# Mutating a minibinder against salicylate 5-hydroxylase

The target is the small oxygenase component of salicylate 5-hydroxylase, an enzyme from Pseudomonadota. Its binding site combines a short strand, the loop leading into it, a second loop near the C-terminus and a few helical residues.

Target sequence: MTTYRIDVEVRFEIEDLYAEYADVLDTEELERWPKLFVADAFYDVIPRENYERDMPLAIMRCESRAMMQDRVRAIRETLMFEPRFLRHLISSIRITANGSDEFDVTANYAVLETLSDEMTKVLNAGRYVDKLVREDGKLRFKQKRCVYDSSVVPNSLVYPI

The starting minibinder, 63 residues long: GITKQELMKLLQERAKDIQNIIIDGYRVYIFSSNPEEVLDFLRENGVDAEMTDKNIIIVELER

In silico complex, binder last:
């Protein structure tokens, strides 16, 4: 299989997008999260078994930026969620260019969670399977699929992965 | 009651209508683009489901 070479500047731009993604979620600046996506983007958090079998049930699913904005509103309005610190660790970024303005990207992720007076634990871990597009000169997600390795849905998976 | 595994199996049939599933102990919160249809579907399948004034579906899992 032949992979198109990408400019080092484009690779850094992609890495900066993933760093920004992690920062937005880890600092709970959730209103910025949908802005990292195009208007008709797709986002889900799906167990590996469902992903591999083309079974669509996900524990989070947004079919547009507008749905992601609704998700953020829902998080802000519900009183049942305890405050917590999240840490997104993103690594092993692999990039395939599909022309000059589209990229298929995979990466490993682990999201750590710390609740008040509790030890840090792994909330969710898996692989991002993403599509990026250039929109008005800026890279944005067209698709982000957070394919997690556990068959167990963790309690209180409230925030985006 | 219903188990978590049984509930997820049912929700697979409406997967594209499900925006978020949050599990807190024995209580499951379901956010949907079509909440009335999902509620009706669950009730038609024998699930004791309720809906809040904010259109969030609540299911209690068996202990």
């Amino acid at each position: 299989m032949t992979t198109y070479r990408i400019d080092v500047e484009v690779r850094f731009e992609i890495e900066d997008l993933y760093a920004e993604y992690a920062d937005v979620l880890d600092t709970e600046e959730l209103e910025r999260w949908p802005k990292l996506f195009v208007a008709d983007a797709f986002y889900d958090v799906i167990p590996r078994e469902n992903y591999e079998r083309d079974m669509p049930l996900a524990i989070m699913r947004c079919e547009s930026r507008a749905m992601m904005q609704d998700r953020v509103r829902a998080i802000r309005e519900t009183l049942m969620f305890e405050p917590r610190f999240l840490r997104h660790l993103i690594s092993s970024i692999r990039i395939t260019a599909n022309g000059s303005d589209e990229f298929d990207v995979t990466a490993n992720y682990a999201v750590l969670e710390t609740l008040s007076d509790e030890m840090t634990k792994v909330l969710n871990a898996g692989r991002y399977v993403d599509k990026l597009v250039r929109e008005d000169g800026k890279l944005r997600f067209k698709q982000k699929r957070c394919v997690y390795d556990s068959s167990v849905v963790p309690n209180s998976l409230v925030y985006p992965i | 009651g219903i188990t978590k595994q049984e509930l997820m199996k049912l929700l697979q049939e409406r997967a594209k209508d499900i925006q978020n599933i949050i599990i807190d102990g024995y209580r499951v919160y379901i956010f949907s683009s079509n909440p009335e249809e999902v509620l009706d579907f669950l009730r038609e399948n024998g699930v004791d489901a309720e809906m809040t004034d904010k259109n969030i579906i609540i299911v209690e899992l068996e202990r």

None of these binders has been made or tested, so every structure and binding effect here is a prediction. In each round, a script picks a mutation to the working design, meaning the best sequence so far, and the two are compared. Mutations always refer to the binder.

## Round 1: I18V

In this binder, I18V is predicted to reduce binding. I18 sits in the loop after the first helix and rests against target L57. Valine is only one carbon smaller, yet the variant has no reliable modelled pose. Looser packing around L57 is a possible cause. I18 stays.

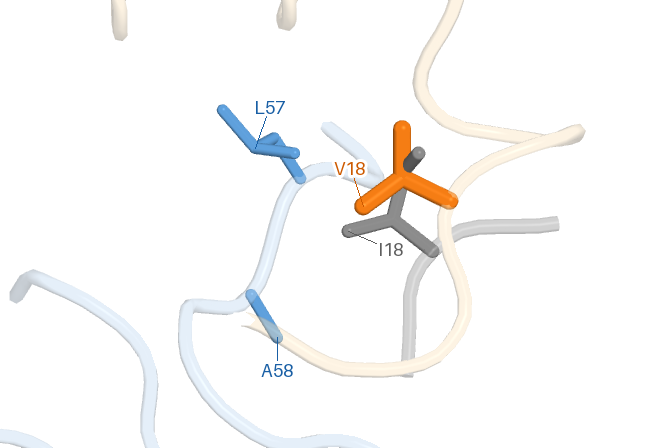
I18V beside target L57 and A58, with the old side chain in gray, the new one in orange and target residues in blue. Dashes in these pictures mark polar contacts in a single prediction; the discussion ignores those that don't recur across predictions.

## Round 2: I21V

In simulations of the complex, the I21V variant is predicted to bind less favorably than the working design. I21, on the binder's first strand, touches target L57 and pairs its backbone with target I59. With valine the docking becomes uncertain, suggesting that isoleucine's extra bulk helps seat the strand. The mutation is dropped.

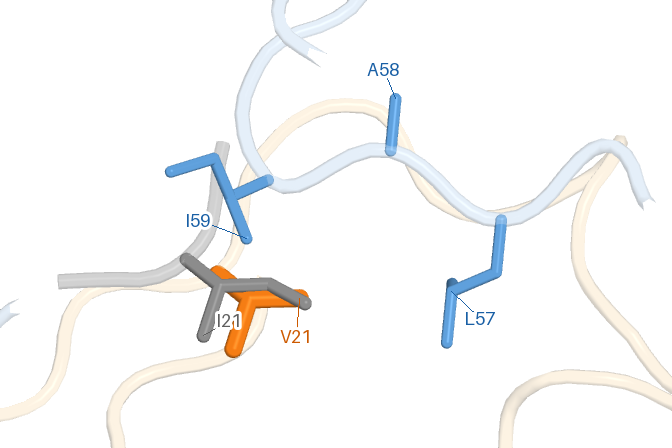
I21V with target L57, A58 and I59.

## Round 3: Q19S

The model's prediction for Q19S is essentially unaltered binding. This first-strand position makes a backbone hydrogen bond with target R61, which serine preserves, plausibly because the bond needs no side-chain atoms. Binder I18 loses contact with target L57 at no clear net cost. Q19 stays.

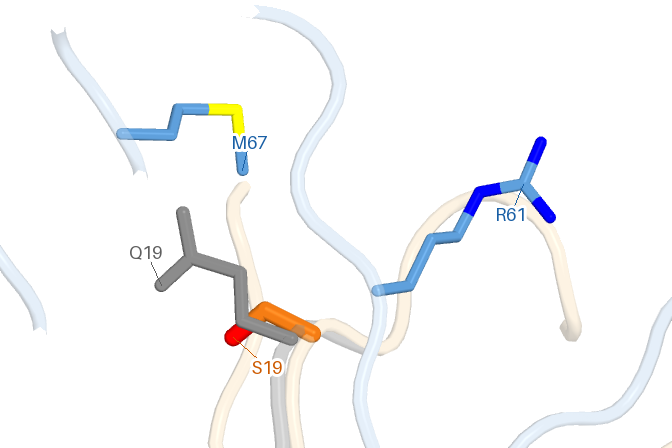
Q19S near target R61 and M67.

## Round 4: F31E

Here, F31E is predicted to boost binding. The phenylalanine on the second strand has no lasting contact with the target, whereas glutamate forms a salt bridge with target R71. That charge pairing appears to outweigh the loss of a backbone hydrogen bond between binder I23 and target S156. F31E joins the working design.

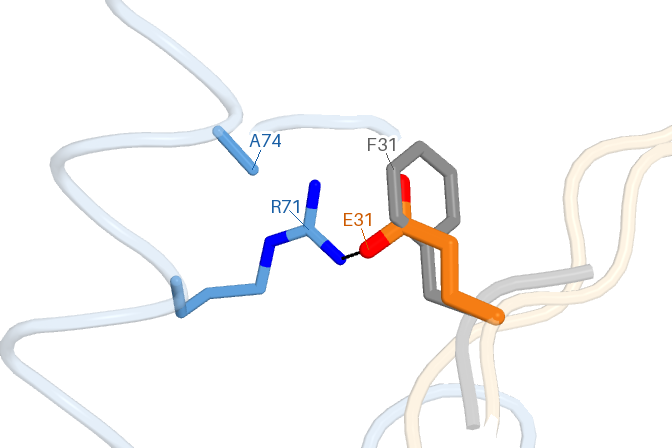
F31E with target R71 and A74.

## Round 5: E31M

Simulated with the target, the E31M variant has less favorable computed binding than the working design. Uncharged methionine gives up the salt bridge and only grazes target R71. Binder N20 gains a hydrogen bond to the backbone of target I59, apparently too little to replace the charge pairing. E31 stays.

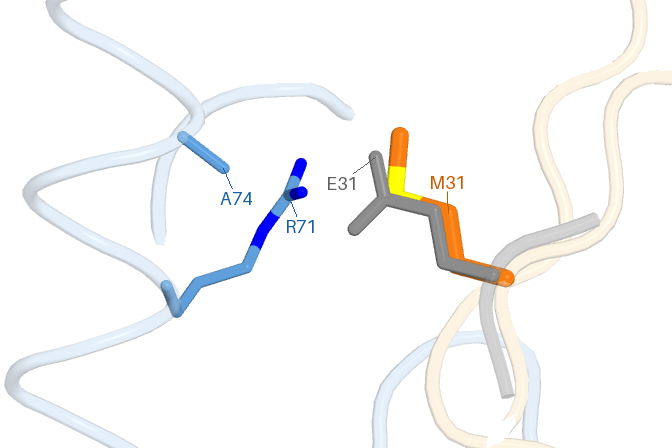
E31M beside target R71 and A74.

## Round 6: I18V

With E31 now in place, the model predicts about the same binding for I18V. This time valine keeps the loop's contact with target L57. The salt bridge may steady the complex enough to tolerate the smaller side chain, a reminder that a mutation's effect can depend on its background. I18 is retained.

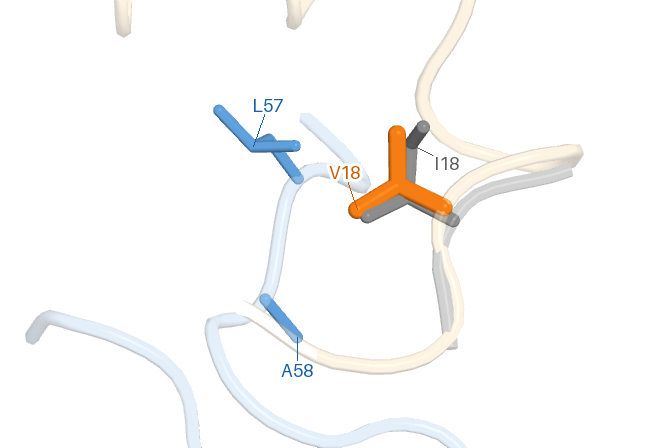
I18V next to target L57 and A58.

## Round 7: N20Q

In this binder, N20Q is expected to strengthen binding. On the first strand, asparagine already lies against target R71. Glutamine keeps that contact and adds hydrogen bonds to R71 and the backbone of target L157, probably because its extra methylene brings the amide within reach. N20Q is carried forward.

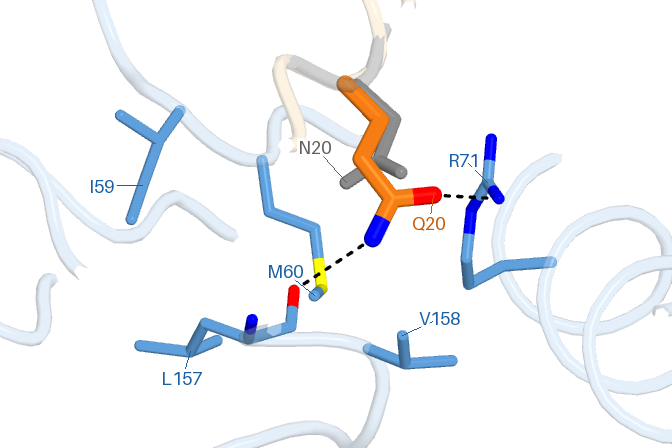
N20Q among target I59, M60, R71, L157 and V158.

## Round 8: L11K

In simulations, the L11K variant is predicted to bind far less favorably than the working design. L11 on the first helix meets target L57, leucine against leucine. The lysine variant cannot be placed with confidence, and the likely obstacle is the cost of burying a charge in this nonpolar contact. L11 stays.

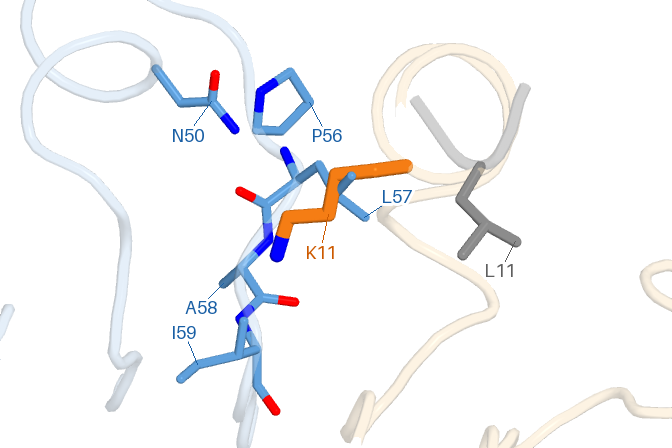
L11K laid onto the earlier design's pose, with target N50 and P56 through I59.

## Round 9: K4Q

Model output for K4Q predicts improved binding. Near the start of the first helix, lysine only brushes target V152 and V153. Glutamine settles against V153 and hydrogen-bonds to its backbone, while the backbone of binder G25 gains a bond to target N155. A neutral amide seems better suited to this uncharged stretch. K4Q is adopted.

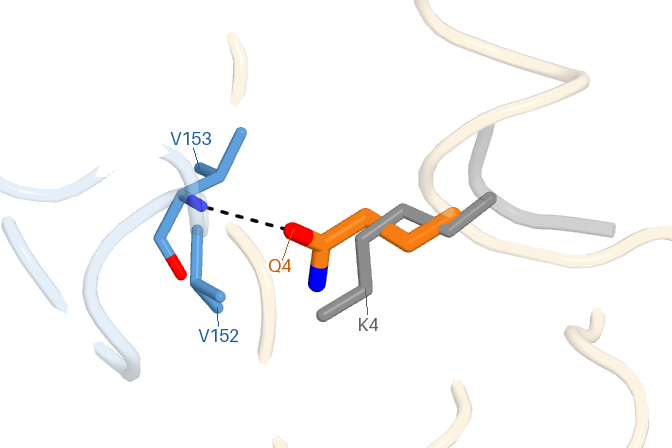
K4Q beside target V152 and V153.

## Round 10: D24Q

D24Q leaves this design's predicted binding about the same. At the end of the first strand, aspartate skims target N155 and S156. Glutamine does likewise and just reaches target M80, so neither side chain appears to contribute much. D24 stays.

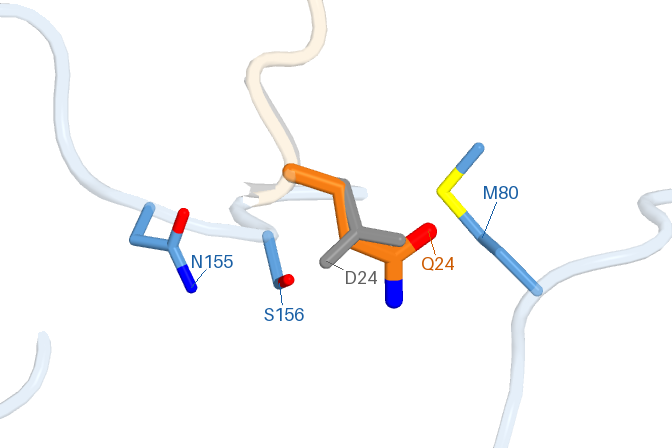
D24Q near target M80, N155 and S156.

## Round 11: A15Y

From the simulated complex, the A15Y variant is expected to bind less favorably than the working design. A15, on the first helix, tucks against target P56 and L57. Tyrosine keeps both and reaches target R61, but binder Q4 and M8 lose their contacts with target V153, including Q4's hydrogen bond. The bulky ring may shift the helix. A15 stays.

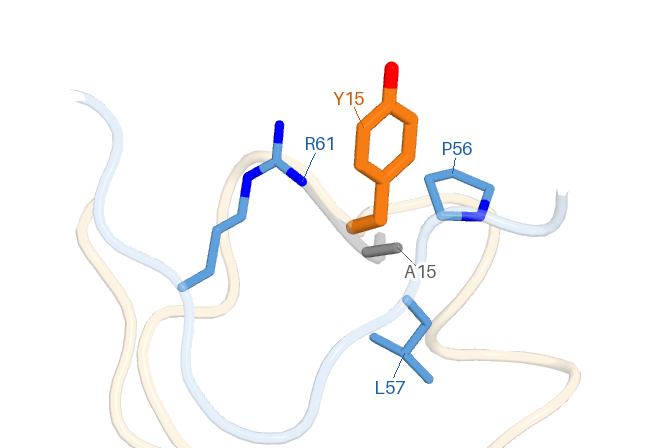
A15Y with target P56, L57 and R61.

## Round 12: A15D

For A15D, the model predicts severely impaired binding. Aspartate retains the contacts with target P56 and L57 and even adds a salt bridge to target R61, so the contacts alone do not explain the result. Stripping water from a carboxylate beside nonpolar residues may cost more than the bridge repays. The mutation is discarded.

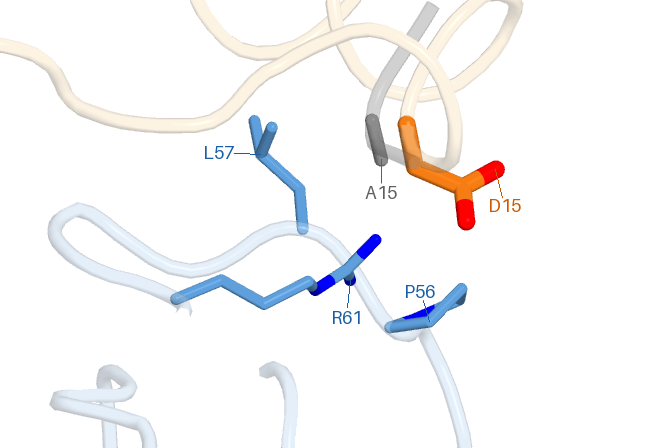
A15D with target P56, L57 and R61.

## Round 13: Q12L

In this binder, Q12L reduces predicted binding. Q12, on the first helix, lies against target M55 and L57 and hydrogen-bonds to the L57 backbone. Leucine preserves the packing, but its side chain cannot make that bond, which probably contributes to the loss. Q12 stays.

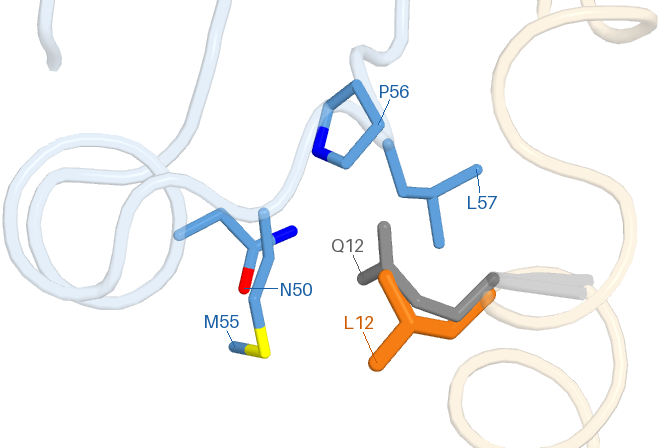
Q12L among target N50, M55, P56 and L57.

## Round 14: Q12I

In simulations, the Q12I variant has far less favorable computed binding than the working design. Like leucine, isoleucine touches target M55 and L57 without the hydrogen bond. The contacts do not explain the larger penalty, though branching close to the backbone may fit this helical position poorly. Q12 is kept.

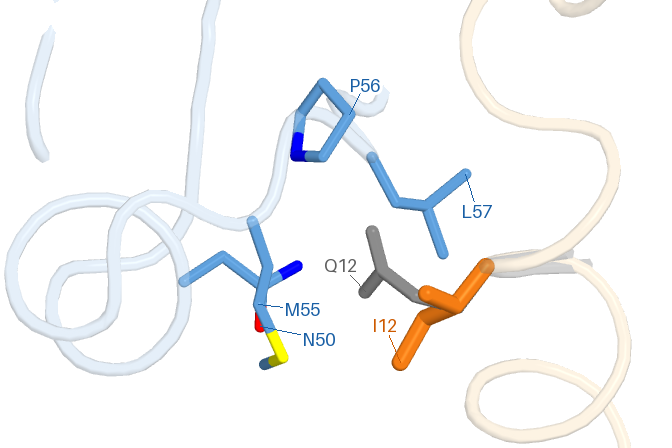
Q12I among target N50, M55, P56 and L57.

## Round 15: I23K

The model's prediction for I23K is sharply impaired binding. In the working design, I23 on the first strand leans on target V153 and once more shares a backbone hydrogen bond with target S156. Lysine yields no dependable pose, perhaps because its charge is a poor partner for valine. I23K is dropped.

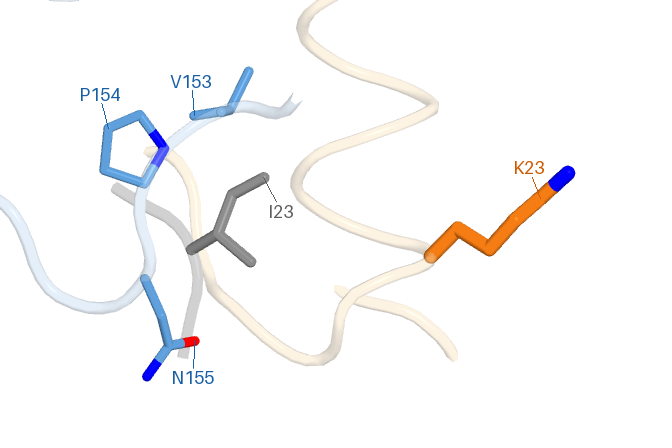
I23K laid onto the earlier design's pose, with target V153, P154 and N155.

## Round 16: Q19V

Here, Q19V makes little difference to computed binding. Valine loses glutamine's contact with target M67 but keeps the backbone bond to target R61. As with serine, the main chain seems to do the useful work. Q19 remains.

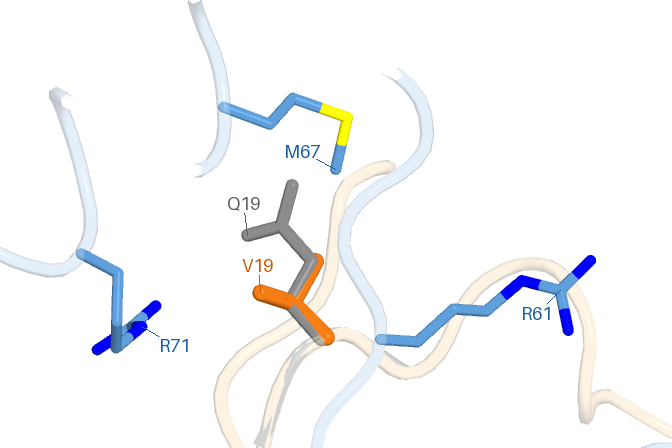
Q19V near target R61, M67 and R71.

## Round 17: I23L

In simulations of the complex, the I23L variant is predicted to bind more favorably than the working design. Leucine keeps the contact with target V153 and the backbone bond to S156, and also reaches N155. Binder Q4 now meets target V152, and binder I21 meets target V153. Moving the side chain's branch point seems to let this target loop fit more snugly. I23L is adopted.

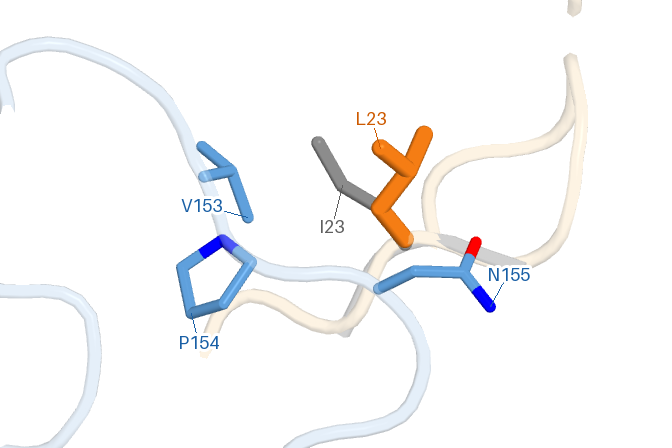
I23L with target V153, P154 and N155.

## Round 18: Q12E

Model output for Q12E predicts impaired binding. Glutamate still touches target M55 and L57 and bonds to the L57 backbone, while binder L23 loses contact with target N155. Having a hydrogen bond at position 12 is apparently not enough, and partly burying a charge may be costly. Q12 stays.

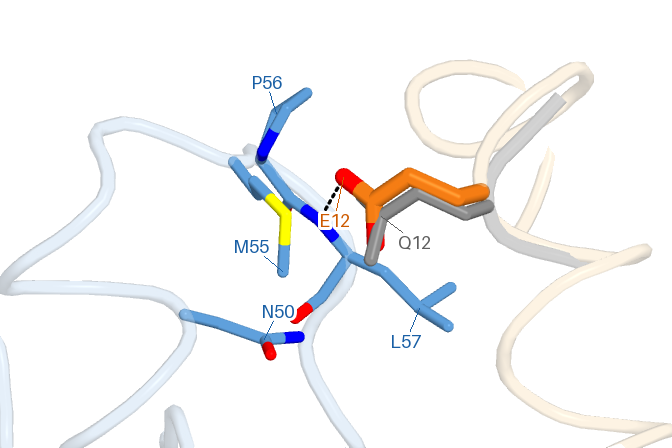
Q12E among target N50, M55, P56 and L57.

## The final design

The best design overall carries K4Q+N20Q+I23L+F31E. It is predicted to bind far better than the starting sequence, and its interface is modelled with confidence.

Final sequence: GITQQELMKLLQERAKDIQQIILDGYRVYIESSNPEEVLDFLRENGVDAEMTDKNIIIVELER

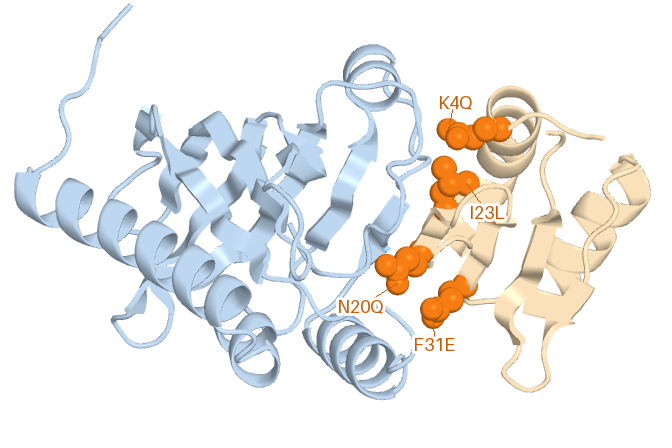
The final complex, with the target in pale blue, the binder in pale orange and the mutated side chains as orange spheres.

## What this target wants from a binder

The predictions favor a nonpolar cradle for target L57, built from binder M8, L11, A15, I18 and I21. Position 15 does best small and uncharged, while position 12 prefers glutamine, which combines packing with a neutral hydrogen bond.

They also favor a strand whose positions 19, 21 and 23 pair with the backbones of target R61, I59 and S156. Around target V153, the preferred binder residues are leucine at 23 and glutamine at 4. Target R71 is best served by a negative charge at binder position 31 and glutamine at 20, which in the final model also bonds to the backbone of target V158. Binder positions 19 and 24 tolerate the replacements tried.

In the binder, the predictions argue against lysine at 11 or 23, bulk or negative charge at 15, and leucine, isoleucine or glutamate at 12. They also discourage shortening I21 or giving up the charge at 31, and they tolerate shortening I18 only in the design that already has E31.